Scientist: The target is the HTH gntR-type domain-containing protein from Prauserella.

Target sequence: MDHDGPDFVWEQVAADLRADIESGALAPGVRLPSESALASIYGVARGTIGRALLKLKEDGLVVTRFGRGTFVART

Starting minibinder: MSDFRERIFEKRREGLREEVDDEELVEMVEKMLSAMARERDRTSFGVYLRLMRRRSRQLRRELGDSEDARKVFGEMDQFFEDMERFMR

A model of the two together, with the target as the first chain:
């Protein structure tokens, strides 16, 4: 399924990160940049990053470890 | 070693502010580079670099080929090269 050309910016961010996770470019167990850092990298509001990460978490691609950050899920 | 990353960032920031007139573009790019330069976790540095390179390619497609855009991407490319050399 193609990613239905994202209508919202958070979908574009999620698609970018998903592609890297699924290809293995972001290895299982790696810590992602913070939401604040990702917002700066992507040039979007922090809430937009939060929405993208929530989608990835719902899809099982990342896990959040309280006080430690967000990590690519291990397979 | 964070000193070196900060010096690389400041050099690129100076170049951006000297050569690029679009202040909003400069501020956006400075935030991107600052976020990368401040990452202290060595294991996530490769992630930052990959994301920054992809974001730079996306911005190039979005901003076109104005003089300011060309100068910005030149500074970004030099920053990425310097950071990769540092991590080698």
């Amino acid at each position: 399924m193609d990613h239905d050309g994202p209508d919202f910016v958070w979908e574009q961010v999620a698609a970018d990160l998903r592609a890297d996770i699924e290809s293995g470019a972001l290895a299982p167990g790696v810590r992602l940049p913070s939401e604040s850092a990702l917002a700066s990298i992507y040039g979007v509001a922090r809430g937009t990053i939060g929405r993208a990460l929530l989608k990835l978490k719902e899809d099982g691609l990342v896990v959040t470890r309280f006080g430690r950050g967000t990590f690519v899920a291990r397979t | 070693m964070s000193d070196f990353r900060e010096r690389i960032f400041e050099k690129r920031r100076e170049g951006l502010r000297e050569e690029v007139d679009d202040e909003e573009l400069v501020e956006m790019v400075e935030k991107m580079l600052s976020a990368m330069a401040r990452e202290r976790d060595r294991t996530s540095f490769g992630v930052y670099l990959r994301l920054m390179r992809r974001r730079s390619r996306q911005l190039r497609r979005e901003l076109g080929d104005s003089e300011d855009a060309r100068k910005v991407f030149g500074e970004m490319d030099q920053f990425f090269e310097d950071m990769e050399r540092f991590m080698r």

Every structure and binding outcome here is a prediction, not a measurement.

What happens with E24→R + R50→H in the binder?

Colleague: E24 has no steady partner, while R50 lies against target D20 and A25 and forms a salt bridge with D20. The mutant is far superior by the score and becomes the working design. H50 rests against target D20 and hydrogen-bonds to it, while R24 makes no lasting contact. The compact ring may suit this spot, but either mutation could account for the gain.

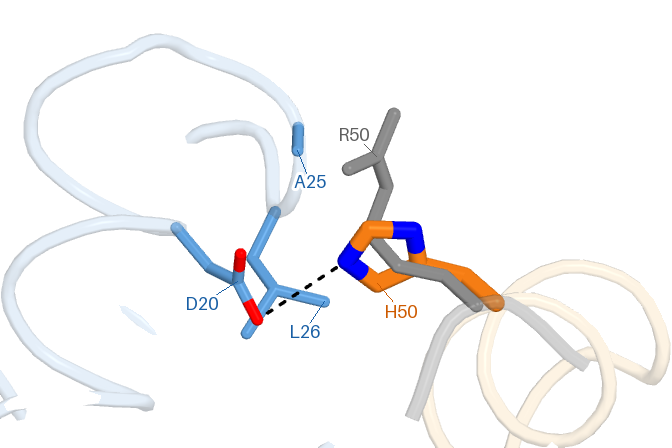
R50→H is shown near target D20, A25 and L26, with the old side chain gray, the new one orange and target residues blue. In every panel, a dashed line is a polar contact in that particular model; the description keeps to bonds found in a majority of the models.

Scientist: What about T43→I + Q58→I?

Colleague: T43 hydrogen-bonds to target R31 and the L32 backbone, and touches L32 and P33. Binder Q58 hydrogen-bonds to target D16. By the model, this mutant is far less likely to bind, and it cannot be placed reliably. Isoleucine side chains form no hydrogen bonds, which could hurt at either site.

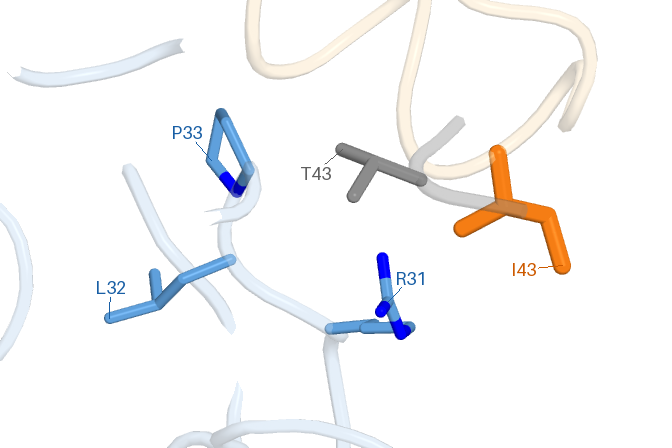
T43→I is shown by target R31, L32 and P33, with the mutant laid onto the earlier pose.

Scientist: And D41→L + H50→R, which restores the arginine?

Colleague: D41, in a binder loop, forms a salt bridge with target R31 and a hydrogen bond to the S34 backbone; H50 bonds to target D20. The result is far inferior by the score. R50 regains its salt bridge, but L41 merely leans on target R31, and binder A35 leaves target A37. Losing the loop's negative charge plausibly contributes.

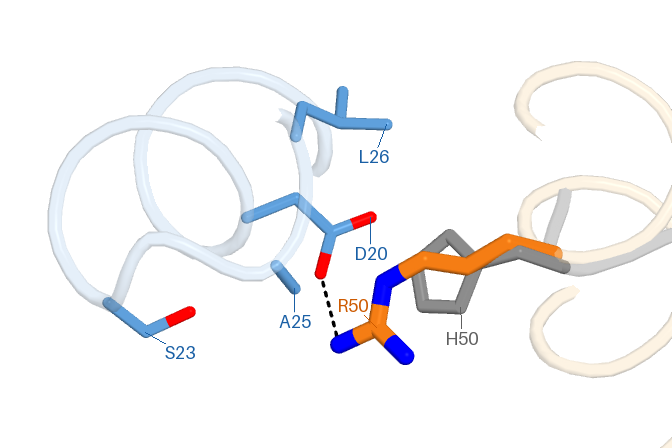
H50→R appears with target D20, S23, A25 and L26.

Scientist: How does M32→N + A35→L fare?

Colleague: Both sit in the binder's second helix, M32 against target I41 and A35 against target A37. This mutant is inferior by the score. N32 touches target S40 and hydrogen-bonds to the S40 and I41 backbones, while L35 only grazes target A37 and S40. Binder L51 gains target L17 and I41. The additions may not repay the loss of a close nonpolar fit along the second helix.

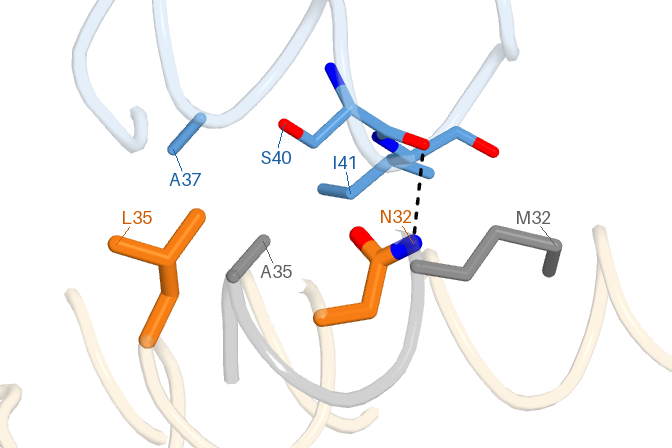
M32→N + A35→L is shown beside target A37, S40 and I41.

Scientist: What does M32→W + R54→E do?

Colleague: M32 meets target I41, and R54, in the third helix, pairs with target D20 and bonds to the D16 backbone. Binding is far less likely, by the model, and no dependable arrangement emerges. Glutamate would probably be repelled by those aspartates, and tryptophan may also be too bulky.

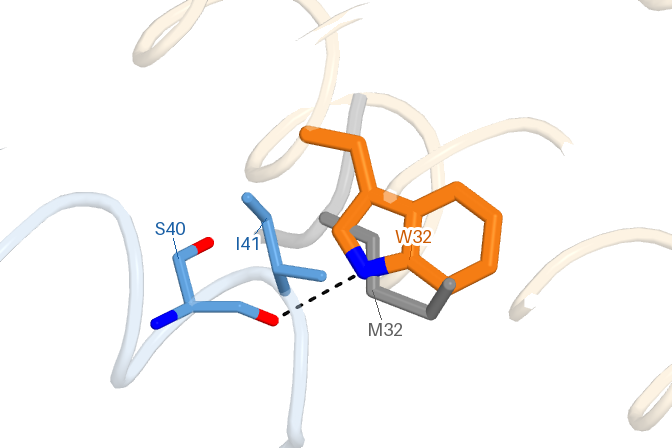
M32→W is drawn with target S40 and I41.

Scientist: What about binder A37→V + H50→R?

Colleague: The binder's A37 has no steady target contact, and H50 hydrogen-bonds to target D20. By the score, the pair is far inferior. V37 stays out of contact, R50 forms a salt bridge with target D20 and touches A25, and binder S44 and L51 gain contacts. These do not explain the drop. Both mutants restoring arginine fare badly, hinting that histidine is preferred, though neither isolates it.

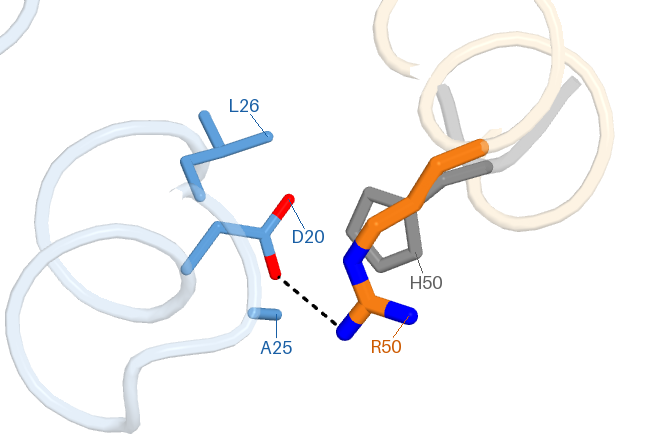
H50→R is shown near target D20, A25 and L26.

Scientist: And M32→I + R42→A?

Colleague: M32 rests on target I41, while R42 just brushes target R31. The mutant is far less likely to bind, by the model, with no trustworthy placement. Isoleucine branches near the backbone and may fit less well than flexible methionine, but losing the arginine could matter too.

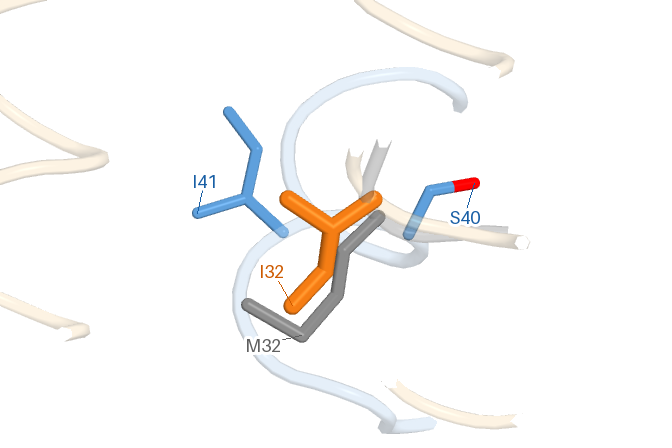
M32→I appears beside target S40 and I41.

Scientist: What comes of R42→Q + T43→Y?

Colleague: At the start of the third helix, R42 skims target R31, and T43 bonds to target R31 and the L32 backbone. This one is far inferior by the score. Q42 has no steady partner, Y43 hardly reaches target R31, and binder A35 loses target A37. Tyrosine keeps a hydroxyl, but probably holds it too far out to replace threonine's.

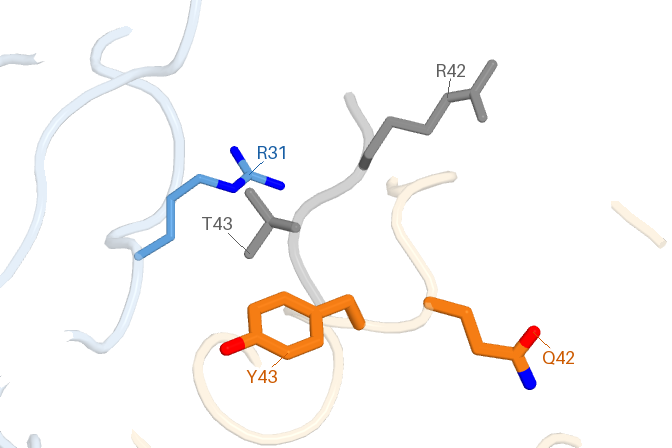
R42→Q + T43→Y is shown with target R31, the old binder laid onto the new pose.

Scientist: How about L51→F + R54→V?

Colleague: L51 lies against target P33, and R54 engages target D16 and D20. By the model, binding becomes far less likely, and the complex is too uncertain to read. Valine cannot make the salt bridge, and phenylalanine may crowd the nonpolar patch.

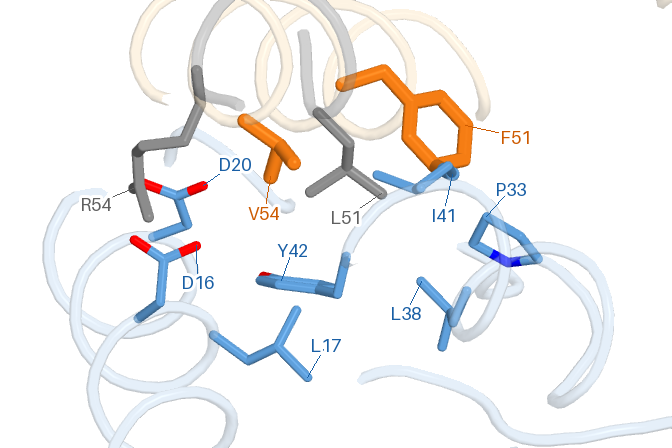
L51→F + R54→V is shown among target D16, L17, D20, P33, L38, I41 and Y42.

Scientist: And binder K31→G + A35→L?

Colleague: K31 lightly touches target S40, and A35 sits against target A37. The mutant is inferior by the score. Both new residues keep those contacts, but binder M32 loses target I41, and D41 loses its salt bridge to target R31. Glycine may loosen the helix, or the larger leucine may shift it.

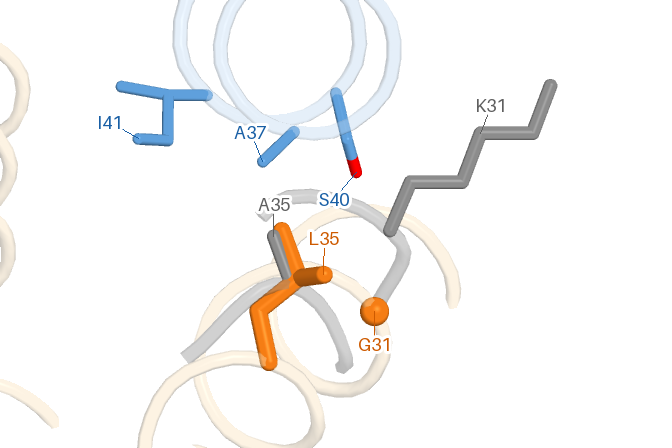
K31→G + A35→L is drawn with target A37, S40 and I41.

Scientist: What happens with T43→W + L51→Y?

Colleague: T43 contacts target R31, L32 and P33, and L51 also meets that proline. This mutant is far less likely to bind, by the model, and has no reliable bound position. Two large rings may overfill the space around target P33, though their effects cannot be separated.

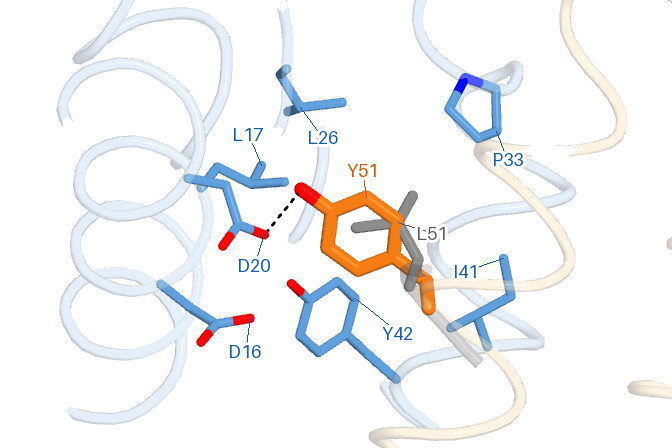
L51→Y appears among target D16, L17, D20, L26, P33, I41 and Y42.

Scientist: What about A35→S + R55→L?

Colleague: A35 touches target A37, while R55 lies along target I41 and Y42 and hydrogen-bonds to the Y42 backbone. The score puts this mutant as far inferior, and its placement is uncertain. Leucine cannot supply that hydrogen bond, and serine adds polarity at a nonpolar contact, so either might be costly.

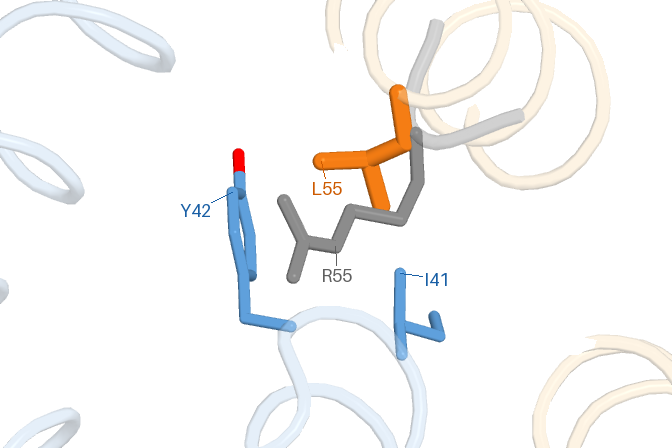
R55→L is shown by target I41 and Y42.

Scientist: And D41→N + R55→P?

Colleague: D41 holds target R31 and the S34 backbone, and R55 contacts target I41 and Y42. The pair makes binding far less likely, by the model, with no convincing complex. Asparagine removes the salt bridge's negative charge, and proline probably disturbs the third helix.

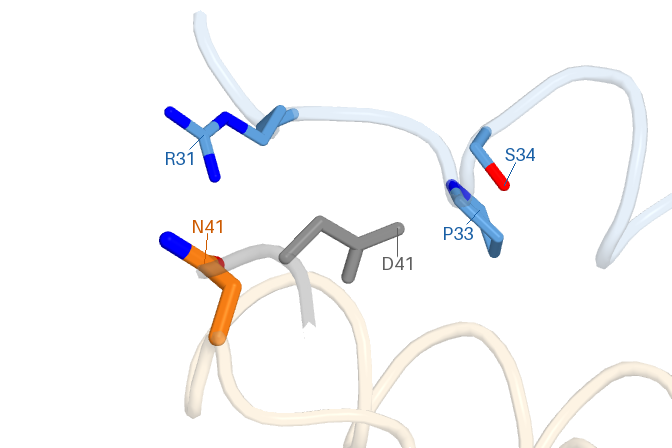
D41→N is drawn near target R31, P33 and S34.

Scientist: How does R42→E + T43→Q compare?

Colleague: R42 grazes target R31, while T43 hydrogen-bonds to it and to the target's L32 backbone. By the score, the mutant is inferior to the working design. Neither new residue keeps a steady contact, although binder L51 gains target I41. Glutamate finds no salt bridge, and glutamine may be too long to reproduce threonine's bonds.

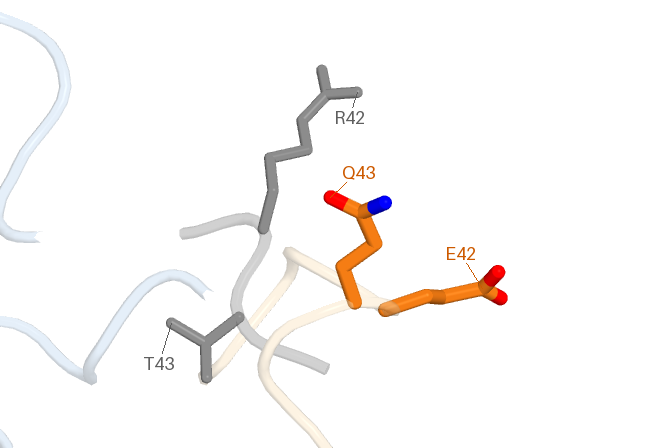
R42→E + T43→Q is shown with the old binder laid onto the new pose and no target residue close enough to draw.

Scientist: What does V47→I + R55→L give?

Colleague: V47 nestles against target L26 and P33, and R55 against target I41 and Y42. By the model, this mutant is far less likely to bind. Its contacts cannot be read with confidence. It shares R55→L with an earlier large loss, casting suspicion on that mutation, but isoleucine's extra carbon could also interfere.

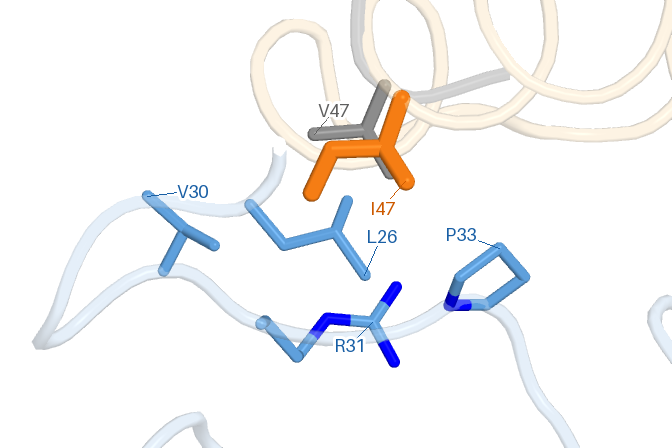
V47→I appears with target L26, V30, R31 and P33.

Scientist: And M32→L + D41→N?

Colleague: M32 touches target I41, and D41 bonds to target R31 and the S34 backbone. The outcome is inferior by the score. L32 still meets target I41, while N41 touches target R31 without either polar bond. Binder A35 loses target A37, and R55 loses target Y42. The loop's charge may help seat the binder, though the leucine could share the blame.

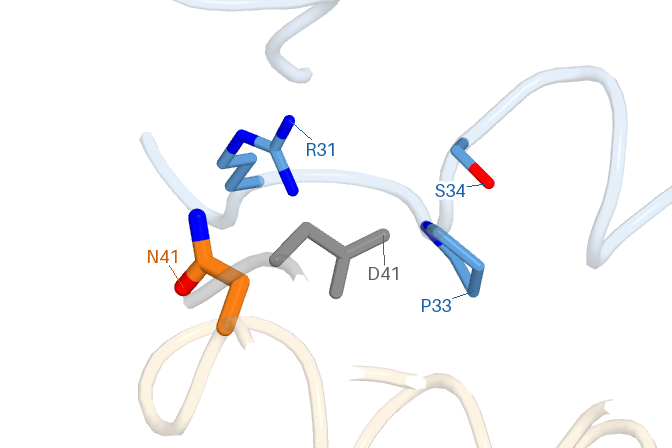
D41→N is shown beside target R31, P33 and S34.

Scientist: What about E27→R + S44→L?

Colleague: Neither E27, in the second helix, nor S44, in the third, has a steady target contact. The mutant is far more likely to bind, by the model, and becomes the working design. L44 lies against target R31, binder L51 gains target I41, and R27 has no lasting partner. Leucine may cover the nonpolar stem of target R31, but the charge reversal at binder position 27 could also contribute.

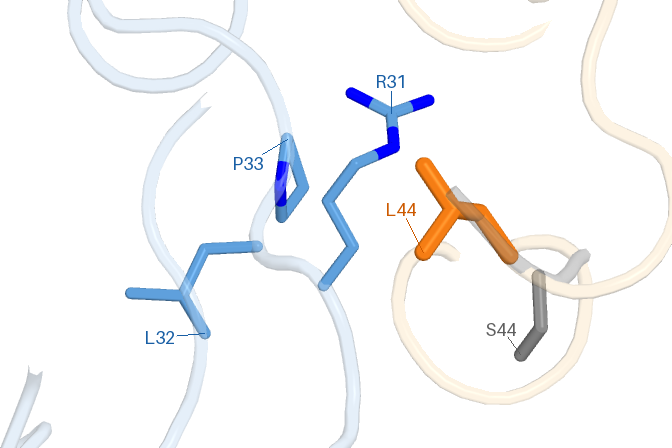
S44→L is drawn with target R31, L32 and P33.

Scientist: How does L51→I + R55→L fare?

Colleague: L51 now touches target P33 and I41, while R55 lies along target I41 and Y42 and hydrogen-bonds to both backbones. Against the new working design, this is inferior by the score. I51 meets target Y42 instead, L55 keeps its neighbors without the hydrogen bonds, and binder A35 loses target A37. Nonpolar contact alone seems not to replace the original shapes and bonds.

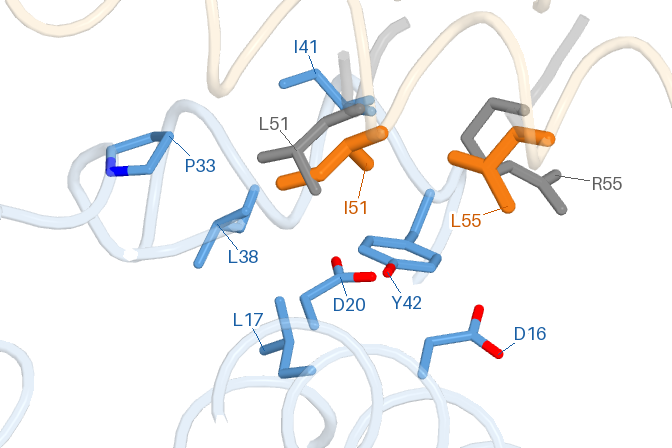
L51→I + R55→L appears among target D16, L17, D20, P33, L38, I41 and Y42.

Scientist: Which design is best overall?

Colleague: The one carrying E24→R + E27→R + S44→L + R50→H. It is far superior to the start by the score, with a confidently predicted interface.

Final sequence: MSDFRERIFEKRREGLREEVDDERLVRMVEKMLSAMARERDRTLFGVYLHLMRRRSRQLRRELGDSEDARKVFGEMDQFFEDMERFMR

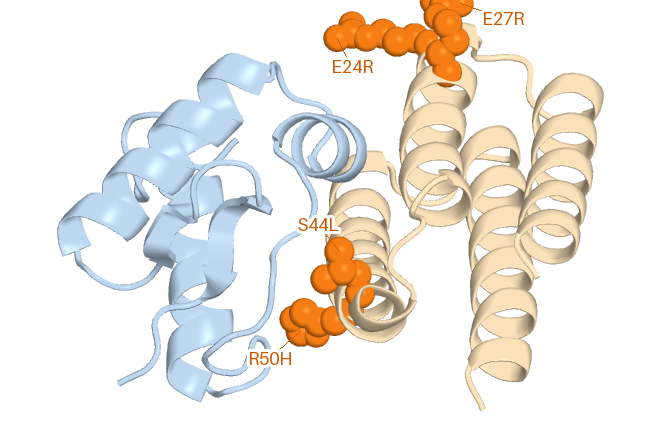
The whole final complex shows the target in pale blue, the binder in pale orange and side chains differing from the start as orange spheres.

Scientist: So what does this target want from a binder?

Colleague: The predictions favor a closely fitted, mostly nonpolar center. Binder V47, Y48, L51 and M52 cover target L26, P33, A37 and I41, helped by methionine at binder position 32 and a small alanine at 35.

Around that center, they favor matched polar groups. Target R31 takes the binder's acidic E39 and D41, with L44 alongside. The target's acidic D16 and D20 take hydrogen-bonding H50 and Q58 and positive R54, while binder R55 reaches the backbone of target I41 and Y42. Binder T43 is not a steady contact in the final complex, but every mutant replacing it is inferior by the score.

Since the mutations come in pairs, preferences at single positions remain inferences. With that caution, the predictions favor avoiding large rings at binder positions 32, 43 and 51, extra bulk at 35, a neutral residue at 41, and loss of arginine at 54 or 55.